Engineer: The target is a DUF2524 family protein from Bacillales, possibly just one domain of it.

Target sequence: MENHTEHSWKEDQLIAQLHNSVDNAFDAVGQAHTNPTEEKRQDAREKIQHAERSFKNAVEARGEIEPIIRLKEQLFKSKESYQKLH

Starting nanobody: EVQLQASGGGFVQPGGSLRLSCAASGSISSINVIGWFRQAPGKEREFVSAISLRRPDYSYYADSVKGRFTISRDNSKNTVYLQMNSLRAEDTATYYCAPIPNGPDDDDYDYWGQGTQVTVSS

Predicted starting complex, target first:
């Protein structure tokens, strides 16, 4: 069985990318709470959707290891905060 | 925009150590995760390590460097460090620091700054 070494290091890169996207979703939701315009609400929704795709990719690559579980919890909180927007 | 400057490279014998620095300036509020990448002549650029600027306890490493390299940051200076120990000839490359993109389909990897050369040779 042949291992794909490039695939393995790209898997850790996927987790770093998930971290960045979860933080971006958090920021976008915060901005929408501070300045609740349709533009800010739309941006928050798009960032959440992006983070959800990044989460799926990271889980597929590495499973539910500790960094990914922590980021899932952070994303869930951002989604809850998004649902409270006016 | 944001500016990232890598430095600290040099010549070192196998088994030696180097510390690289990545200084961030400009519009840094939009950067959440900084990564180190490397590229040897004739090879593809590869991921080395990454660290969160907001959550300093979170760091990531390629399997090839785990246990030998340590990434860290200085909270007061927006500077990220890569401590490289137990260096091998295979670690010879130009090292770059760059923001981590927002996801696997993000194509904004075109903004590479100047790299710093690391050469590991007898």

How does the binder sit?

Analyst: It lies against target helices. Numbering each chain sequentially, binder CDR1 and CDR3 meet around the target's Asn20 and Asn24, while CDR2 reaches the target's His19 and Asp27. The binder's framework also contributes: Phe47 rests on the target's Trp9, Asp12 and Gln13, and Tyr60 on its Ile15, Ala16 and His19. Every structure and outcome here is computed, not measured.

Engineer: Suppose Asn32→Gln, Arg55→Lys and Tyr58→Gly are introduced into the binder. What happens to binding?

Analyst: It is predicted to weaken. In CDR1, Asn32 hydrogen-bonds to target Asn24. In CDR2, Arg55 only grazes target His19, while Tyr58 lies against target His19, Pro67 and Arg70. Glycine removes that aromatic surface, but the variant has no reliable pose, so the cause is uncertain.

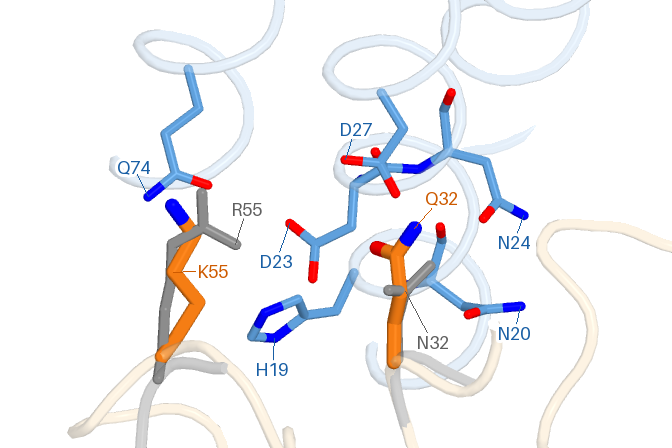
Asn32→Gln and Arg55→Lys, laid onto the earlier pose near target His19, Asp23 and Asn24, with old side chains gray, new ones orange and target residues blue. Here and below, any dashes link polar atoms that lie close in one sampled model; only those that persist from model to model count as bonds in the text.

Engineer: Is Arg54→Asn with Ile100→Leu harmful or helpful?

Analyst: Harmful, the predictions suggest. CDR2's Arg54 forms a salt bridge with target Asp27, which neutral asparagine cannot do. Leucine changes the branching of CDR3's Ile100, which sits on target Ala16, Gln17 and Asn20. The new contacts cannot be placed with confidence.

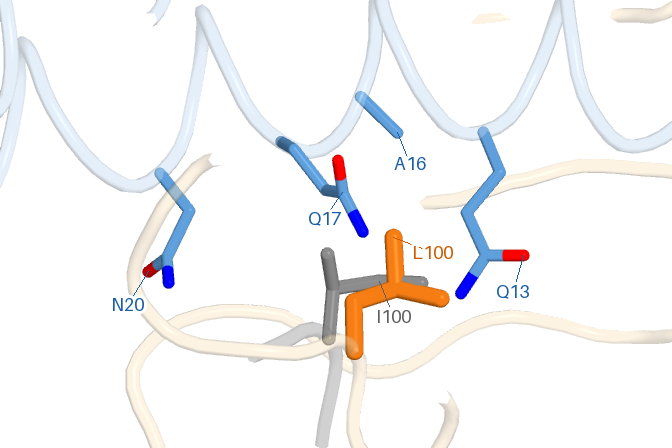
Ile100→Leu beside target Ala16, Gln17 and Asn20.

Engineer: How would you describe the impact of Arg54→Gln with Gly103→Thr?

Analyst: Negative for predicted binding. The charge facing target Asp27 disappears again, and threonine restricts CDR3 where glycine skims target Gln17 and Ser54. Either could matter, and no dependable pose emerges. The starting design remains the incumbent.

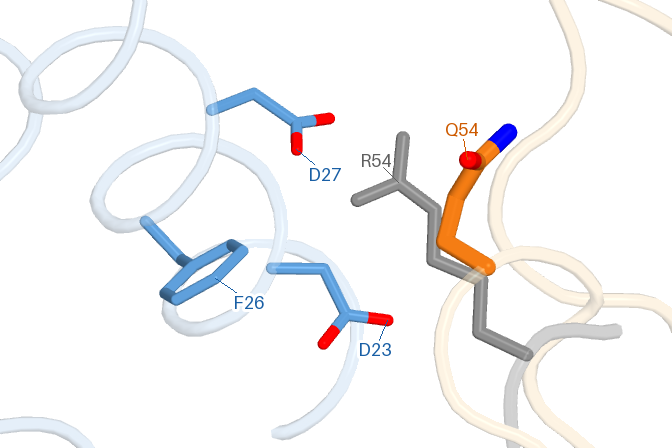
Arg54→Gln near target Asp23, Phe26 and Asp27.

Engineer: Suppose we take Ala50→Ser and Asp105→Tyr. What follows?

Analyst: Predicted binding improves greatly, and both carry forward into a new incumbent. In CDR2, Ala50 hardly reaches target Ala16, whereas serine's hydroxyl bonds to target His19. The pose shifts, letting binder Ser52 bond to target Asp23 and binder Arg55 meet target Phe26. Position 105 in CDR3 makes no lasting contact either way. Removing its negative charge may help near an acidic target, but the two effects cannot be separated.

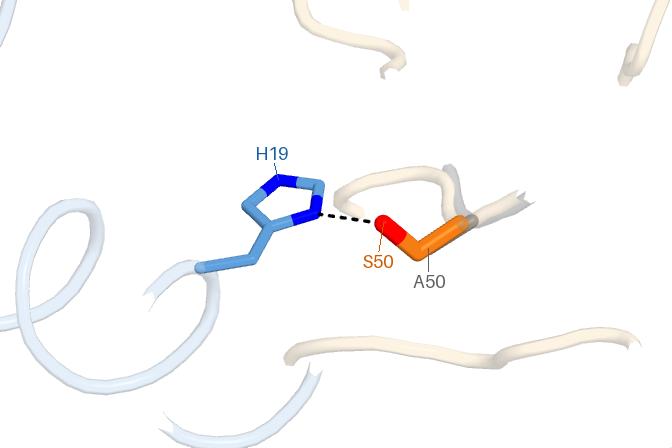
Ala50→Ser beside target His19, with the old binder laid onto the new pose.

Engineer: Are Ser30→Gly, Ser50→Ala and Ser52→Gly harmful or helpful together?

Analyst: Helpful, by prediction, so this becomes the incumbent, retaining Tyr105. Position 30 in CDR1 stays off the target. The two CDR2 serines give up their hydrogen bonds to target His19 and Asp23, but the pose shifts again: binder Asn32 settles on target Asn20 and Asp23, and binder Glu46 regains target Trp9. Smaller residues may allow better seating. The bond from Ser50 is evidently dispensable in this combination.

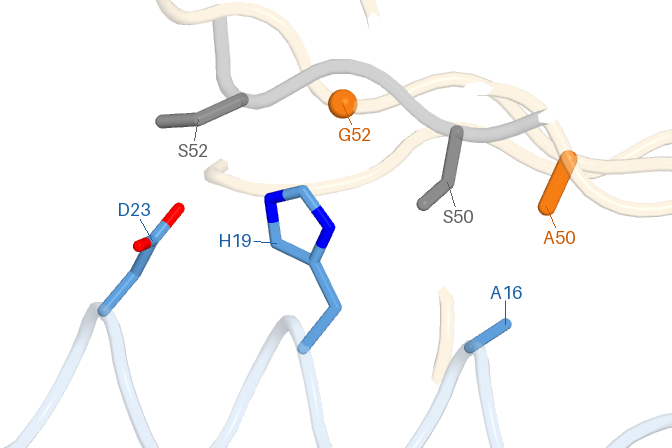
Ser52→Gly and Ser50→Ala near target Ala16, His19 and Asp23.

Engineer: What impact do Tyr58→Trp and Gly103→His have?

Analyst: A strongly negative one is predicted. Tryptophan keeps tyrosine's contacts with target His19 and Arg70 and adds Leu71. Histidine keeps the backbone bond to target Gln17 and adds His50. However, binder Arg54 loses the salt bridge it now has with target Asp23, and binder Tyr60 its bond to target Arg70. The extra bulk may unsettle neighboring contacts.

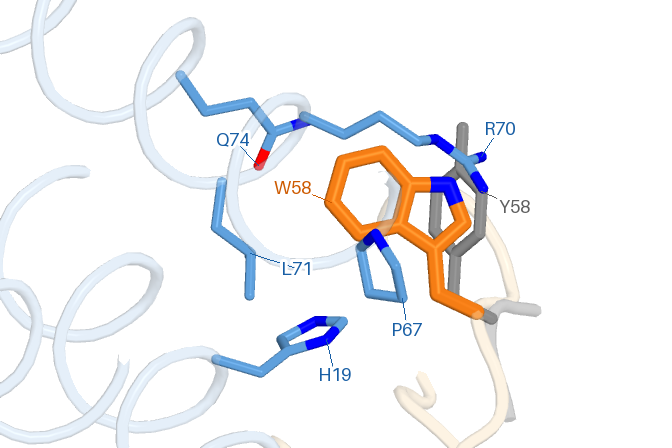
Tyr58→Trp among target His19, Pro67, Arg70 and Leu71.

Engineer: Suppose Asn32→Val, Tyr58→Lys and Gly103→Asn go in. How does binding respond?

Analyst: It is expected to weaken sharply. Valine cannot reproduce Asn32's hydrogen bonds to target Asn20 and Asn24, lysine replaces a ring with a positive charge near target Arg70, and asparagine enlarges position 103. These remain suspicions, since the pose is unresolved.

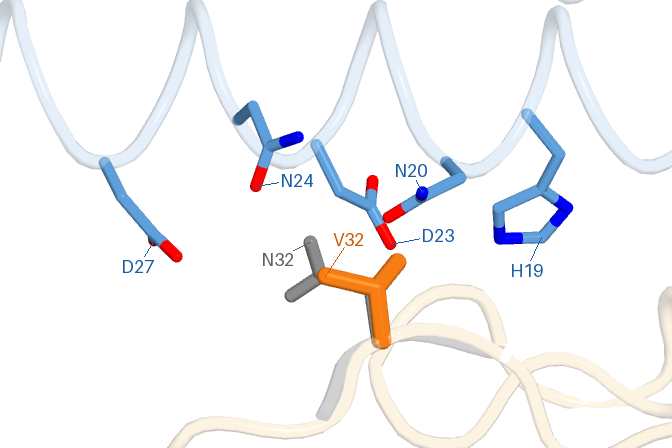
Asn32→Val, laid onto the earlier pose near target Asn20, Asp23 and Asn24.

Engineer: Does Val33→Ile with Asn102→Gly hurt or help?

Analyst: It hurts predicted binding considerably. In CDR1, isoleucine covers target His19 and Asn20 just as valine does. In CDR3, glycine trades Asn102's hydrogen bonds to target Ser21 and Asn24 for a backbone bond to target His50. The binder's framework also loses some contact with target Asp12 and Ala16, so the cost may extend beyond the loop.

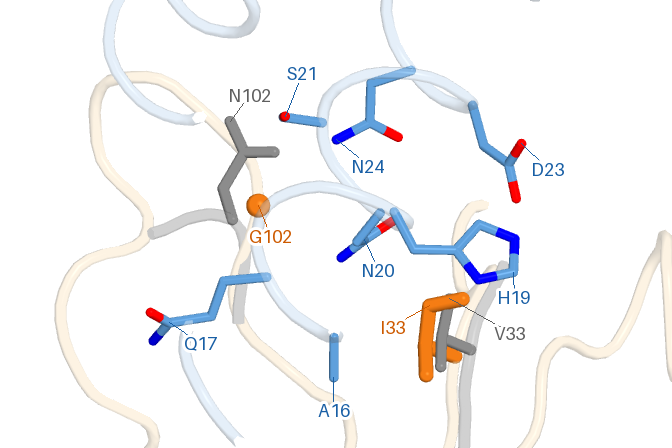
Asn102→Gly and Val33→Ile near target His19, Asn20, Ser21 and Asn24.

Engineer: How would you describe the effect of Tyr58→Trp, Asn102→His and Gly103→Leu?

Analyst: Very negative, in the modelling. Tryptophan touches target Ile15 and His19 but leaves Arg70. Histidine bonds to target Asn24 but not Ser21, and leucine lies on target His50 and Ser54 without glycine's backbone bond to target Gln17. Binder Arg54 again loses target Asp23 as a salt-bridge partner. Added packing seems a poor exchange for these polar contacts.

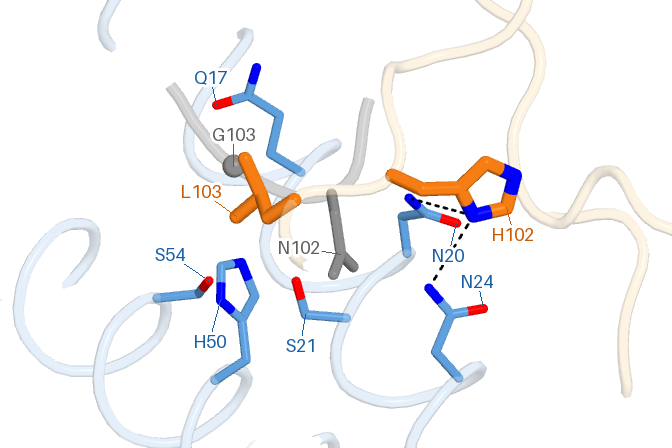
Asn102→His and Gly103→Leu near target Gln17, Asn24, His50 and Ser54.

Engineer: Suppose the substitutions are Asn32→Thr, Ile100→Phe and Tyr105→Gly. What then?

Analyst: Binding is predicted to fall. The shorter threonine keeps a hydrogen bond to target Asn20 but misses Asn24. Phenylalanine preserves isoleucine's contacts and adds packing on target Asn20, while position 105 still has no stable partner. The binder's framework loses some contact with target Trp9 and Ala16. No single substitution can be blamed.

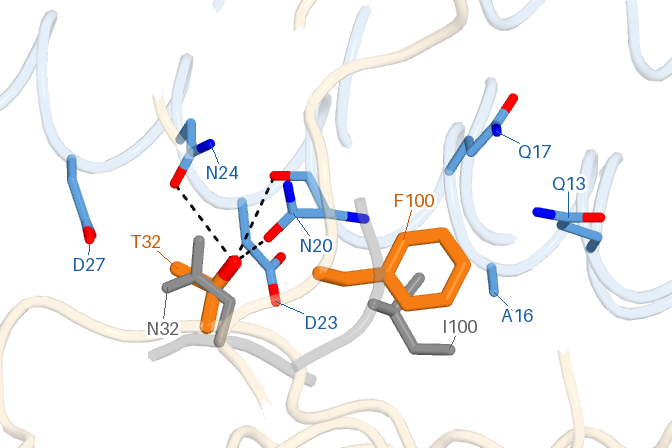
Asn32→Thr and Ile100→Phe near target Ala16, Gln17, Asn20 and Asn24.

Engineer: Is Gly103→Asp with Tyr105→Leu harmful or helpful?

Analyst: Very harmful, according to the predictions. Aspartate rests on target His50, and the backbone bond to target Gln17 disappears. Glycine may permit a loop shape that other residues make less comfortable. Leucine, like tyrosine, has no lasting target contact, so the contacts reveal nothing about its share.

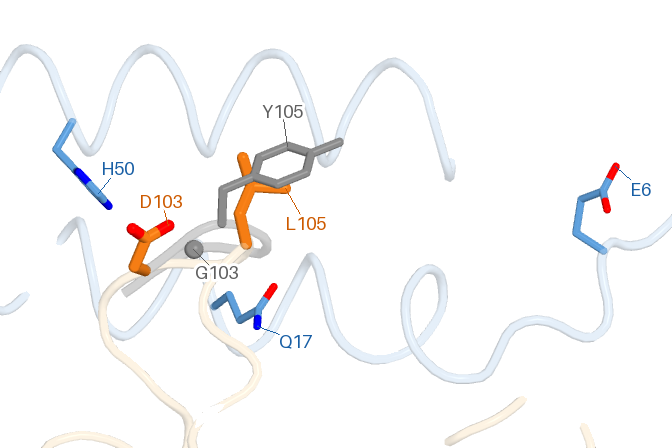
Gly103→Asp and Tyr105→Leu with target Glu6, Gln17 and His50.

Engineer: And the impact of Asn32→Lys, Asn102→Val and Pro104→Tyr?

Analyst: Heavily negative for computed binding. Lysine gains a salt bridge with target Asp27 and still bonds to Asn24, though no longer to Asn20. CDR3, however, loosens: valine loses the bonds to target Ser21 and Asn24, tyrosine loses proline's contact with target Leu14, and binder Ile100 loses its backbone bond to target Asn20. The new salt bridge apparently cannot compensate.

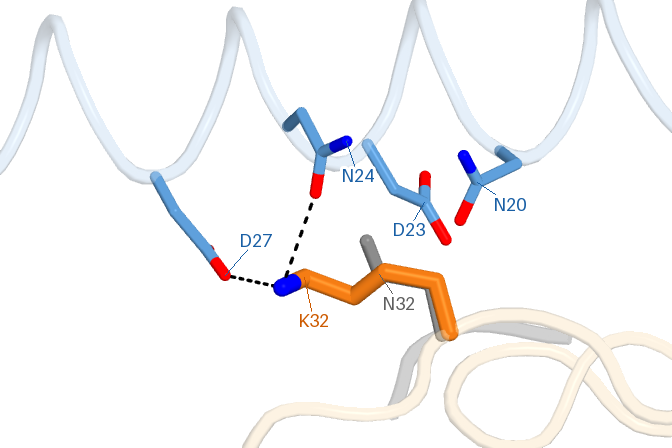
Asn32→Lys beside target Asn20, Asp23, Asn24 and Asp27.

Engineer: Suppose Ile31→Asn is paired with Tyr105→Asp. What happens?

Analyst: Predicted binding drops steeply. Asparagine brings CDR1 position 31 into faint contact with target Asn20, and neither residue at 105 holds onto the target. The binder's framework slips from target Ala16 and partly from Asp12, but the contacts hardly explain so large a loss. It fits the idea that negative charge at 105 is unwelcome, without isolating it.

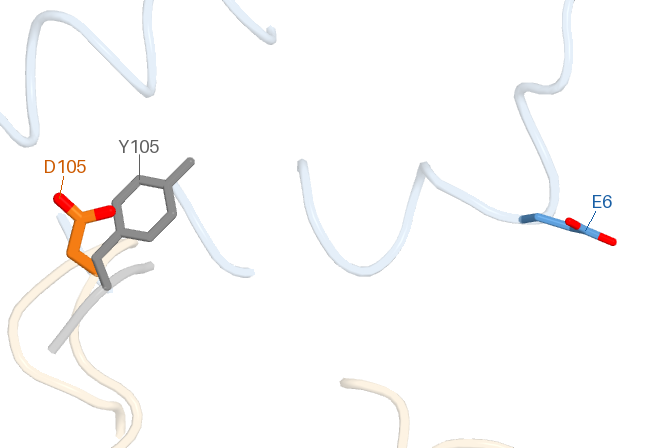
Tyr105→Asp with target Glu6.

Engineer: Are Arg54→Lys, Ile100→Met and Gly103→Asn helpful or harmful?

Analyst: Harmful, the models indicate. The incumbent's Arg54 pairs with both target Asp23 and Asp27 and lies against Phe26. Lysine keeps only the Asp27 bridge, perhaps because it lacks arginine's broad, flat charged group. Methionine adds packing on target Gln13 and Asn20, but asparagine at 103 loses the backbone bond to target Gln17.

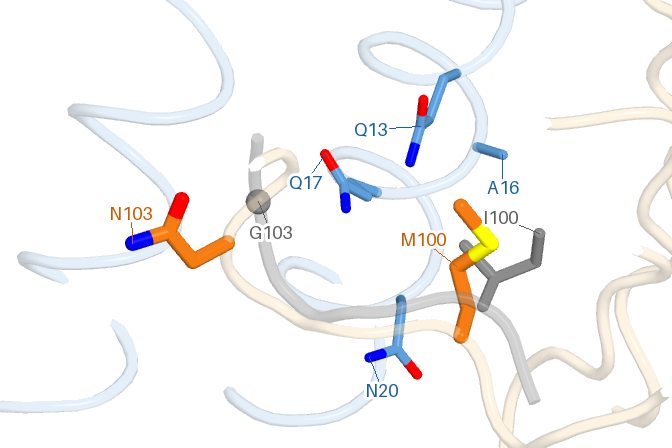
Ile100→Met and Gly103→Asn near target Gln13, Ala16, Gln17 and Asn20.

Engineer: How would you describe the impact of Val33→Phe with Asn102→Asp?

Analyst: Negative, as predicted affinity goes. Phenylalanine finds no partners beyond valine's target His19 and Asn20. Aspartate keeps a bond to target Asn24 but exchanges Ser21 for His50. Binder Phe47 also leaves target Ala16, and binder Tyr60 loses its bond to target Arg70. Either bulk or charge might disturb the fit.

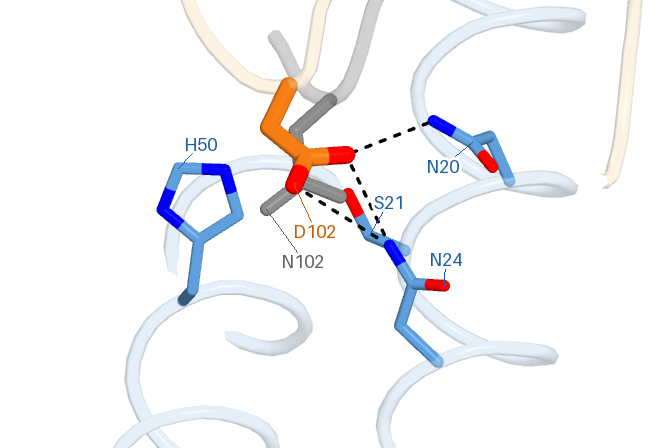
Asn102→Asp among target Asn20, Ser21, Asn24 and His50.

Engineer: Suppose CDR3 receives Pro101→Met and Asn102→Leu. What would binding do?

Analyst: Little change is predicted, and the incumbent stays. Proline's packing on target Gln17 and backbone bond to Asn20 fade to light contact, as do asparagine's bonds to target Ser21 and Asn24. Binder Asn32 gains a bond to target Asn20's backbone. The contacts do not clearly explain this tolerance, but it argues against treating Asn102's hydrogen bonds as essential.

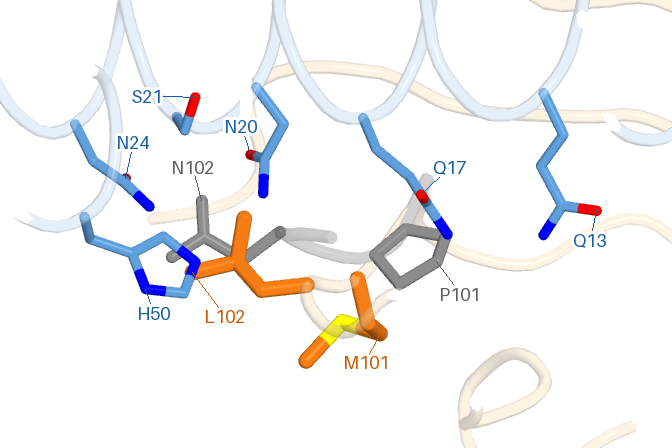
Asn102→Leu and Pro101→Met near target Gln17, Asn20, Ser21 and Asn24.

Engineer: Is Arg54→Ser with Gly103→Ala harmful or helpful?

Analyst: Severely harmful to predicted binding. Serine offers one hydrogen bond to target Asp23 in place of two salt bridges and packing on Phe26. Even with a side chain as small as alanine's, position 103 loses its backbone bond to target Gln17. Both changes plausibly contribute.

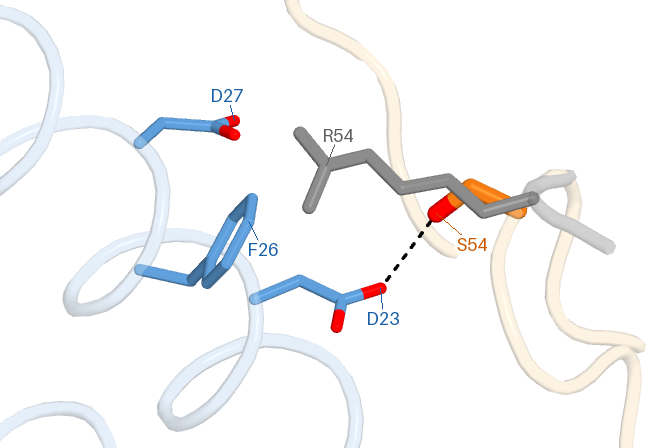
Arg54→Ser near target Asp23, Phe26 and Asp27.

Engineer: What is the effect of Tyr58→Glu with Ile100→Val?

Analyst: Markedly negative, in the predictions. Valine preserves isoleucine's contacts with target Ala16, Gln17 and Asn20, though with less nonpolar surface. Glutamate bonds to target His19 but leaves Arg70, despite their opposite charges, and binder Tyr60 loses its Arg70 bond too. That suggests tyrosine's ring suits this spot, although valine may share the cost.

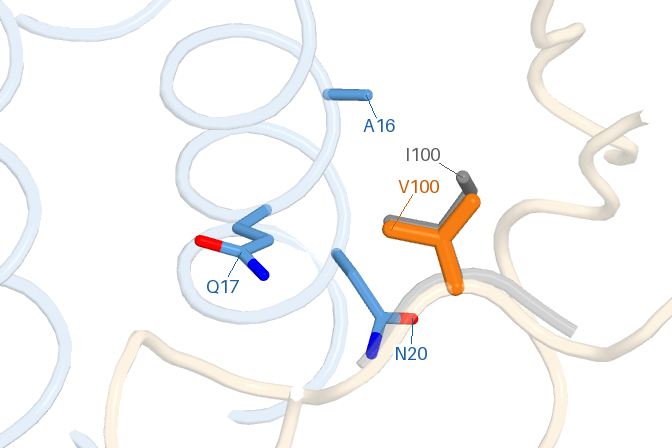
Ile100→Val beside target Ala16, Gln17 and Asn20.

Engineer: Which design comes out best overall?

Analyst: The incumbent carrying Ser30→Gly, Ser52→Gly and Asp105→Tyr, with position 50 back to alanine. Its predicted binding is far better than the start's, and its modelled interface is moderately confident.

Final sequence: EVQLQASGGGFVQPGGSLRLSCAASGSISGINVIGWFRQAPGKEREFVSAIGLRRPDYSYYADSVKGRFTISRDNSKNTVYLQMNSLRAEDTATYYCAPIPNGPYDDDYDYWGQGTQVTVSS

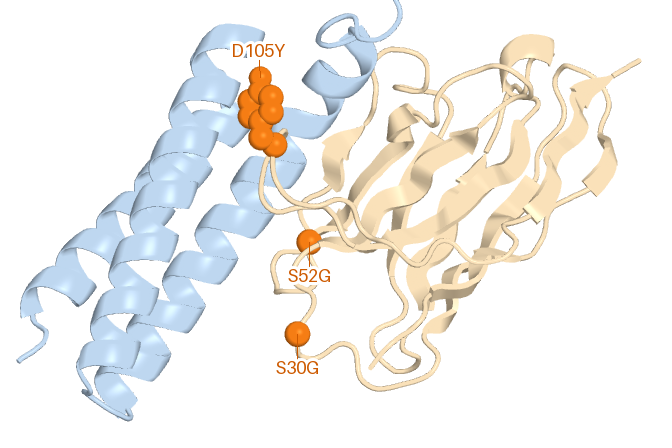
The whole final complex, with the target pale blue, the binder pale orange and side chains that differ from the start as orange spheres.

Engineer: What does this target want from a binder?

Analyst: The predictions favor an aromatic framework surface, with binder Phe47 and Tyr60 covering the target helix from Trp9 to His19, and Tyr58 against target His19 and Arg70. They favor arginine at binder position 54, spanning target Asp23 and Asp27, and asparagine at 32, bonding to target Asn20 and Asn24. Modest branched side chains, binder Val33 and Ile100, flank target Asn20, while glycine at 103 offers its backbone to target Gln17. Small residues at binder positions 50 and 52 fit well, and 101 and 102 allow some latitude.

They disfavor designs that replace Arg54 or Tyr58, add a side chain at 103, or restore aspartate at 105. Because substitutions always come in groups, these preferences are inferences, but extra bulk and new contacts repeatedly fail to improve predicted binding when established contacts loosen.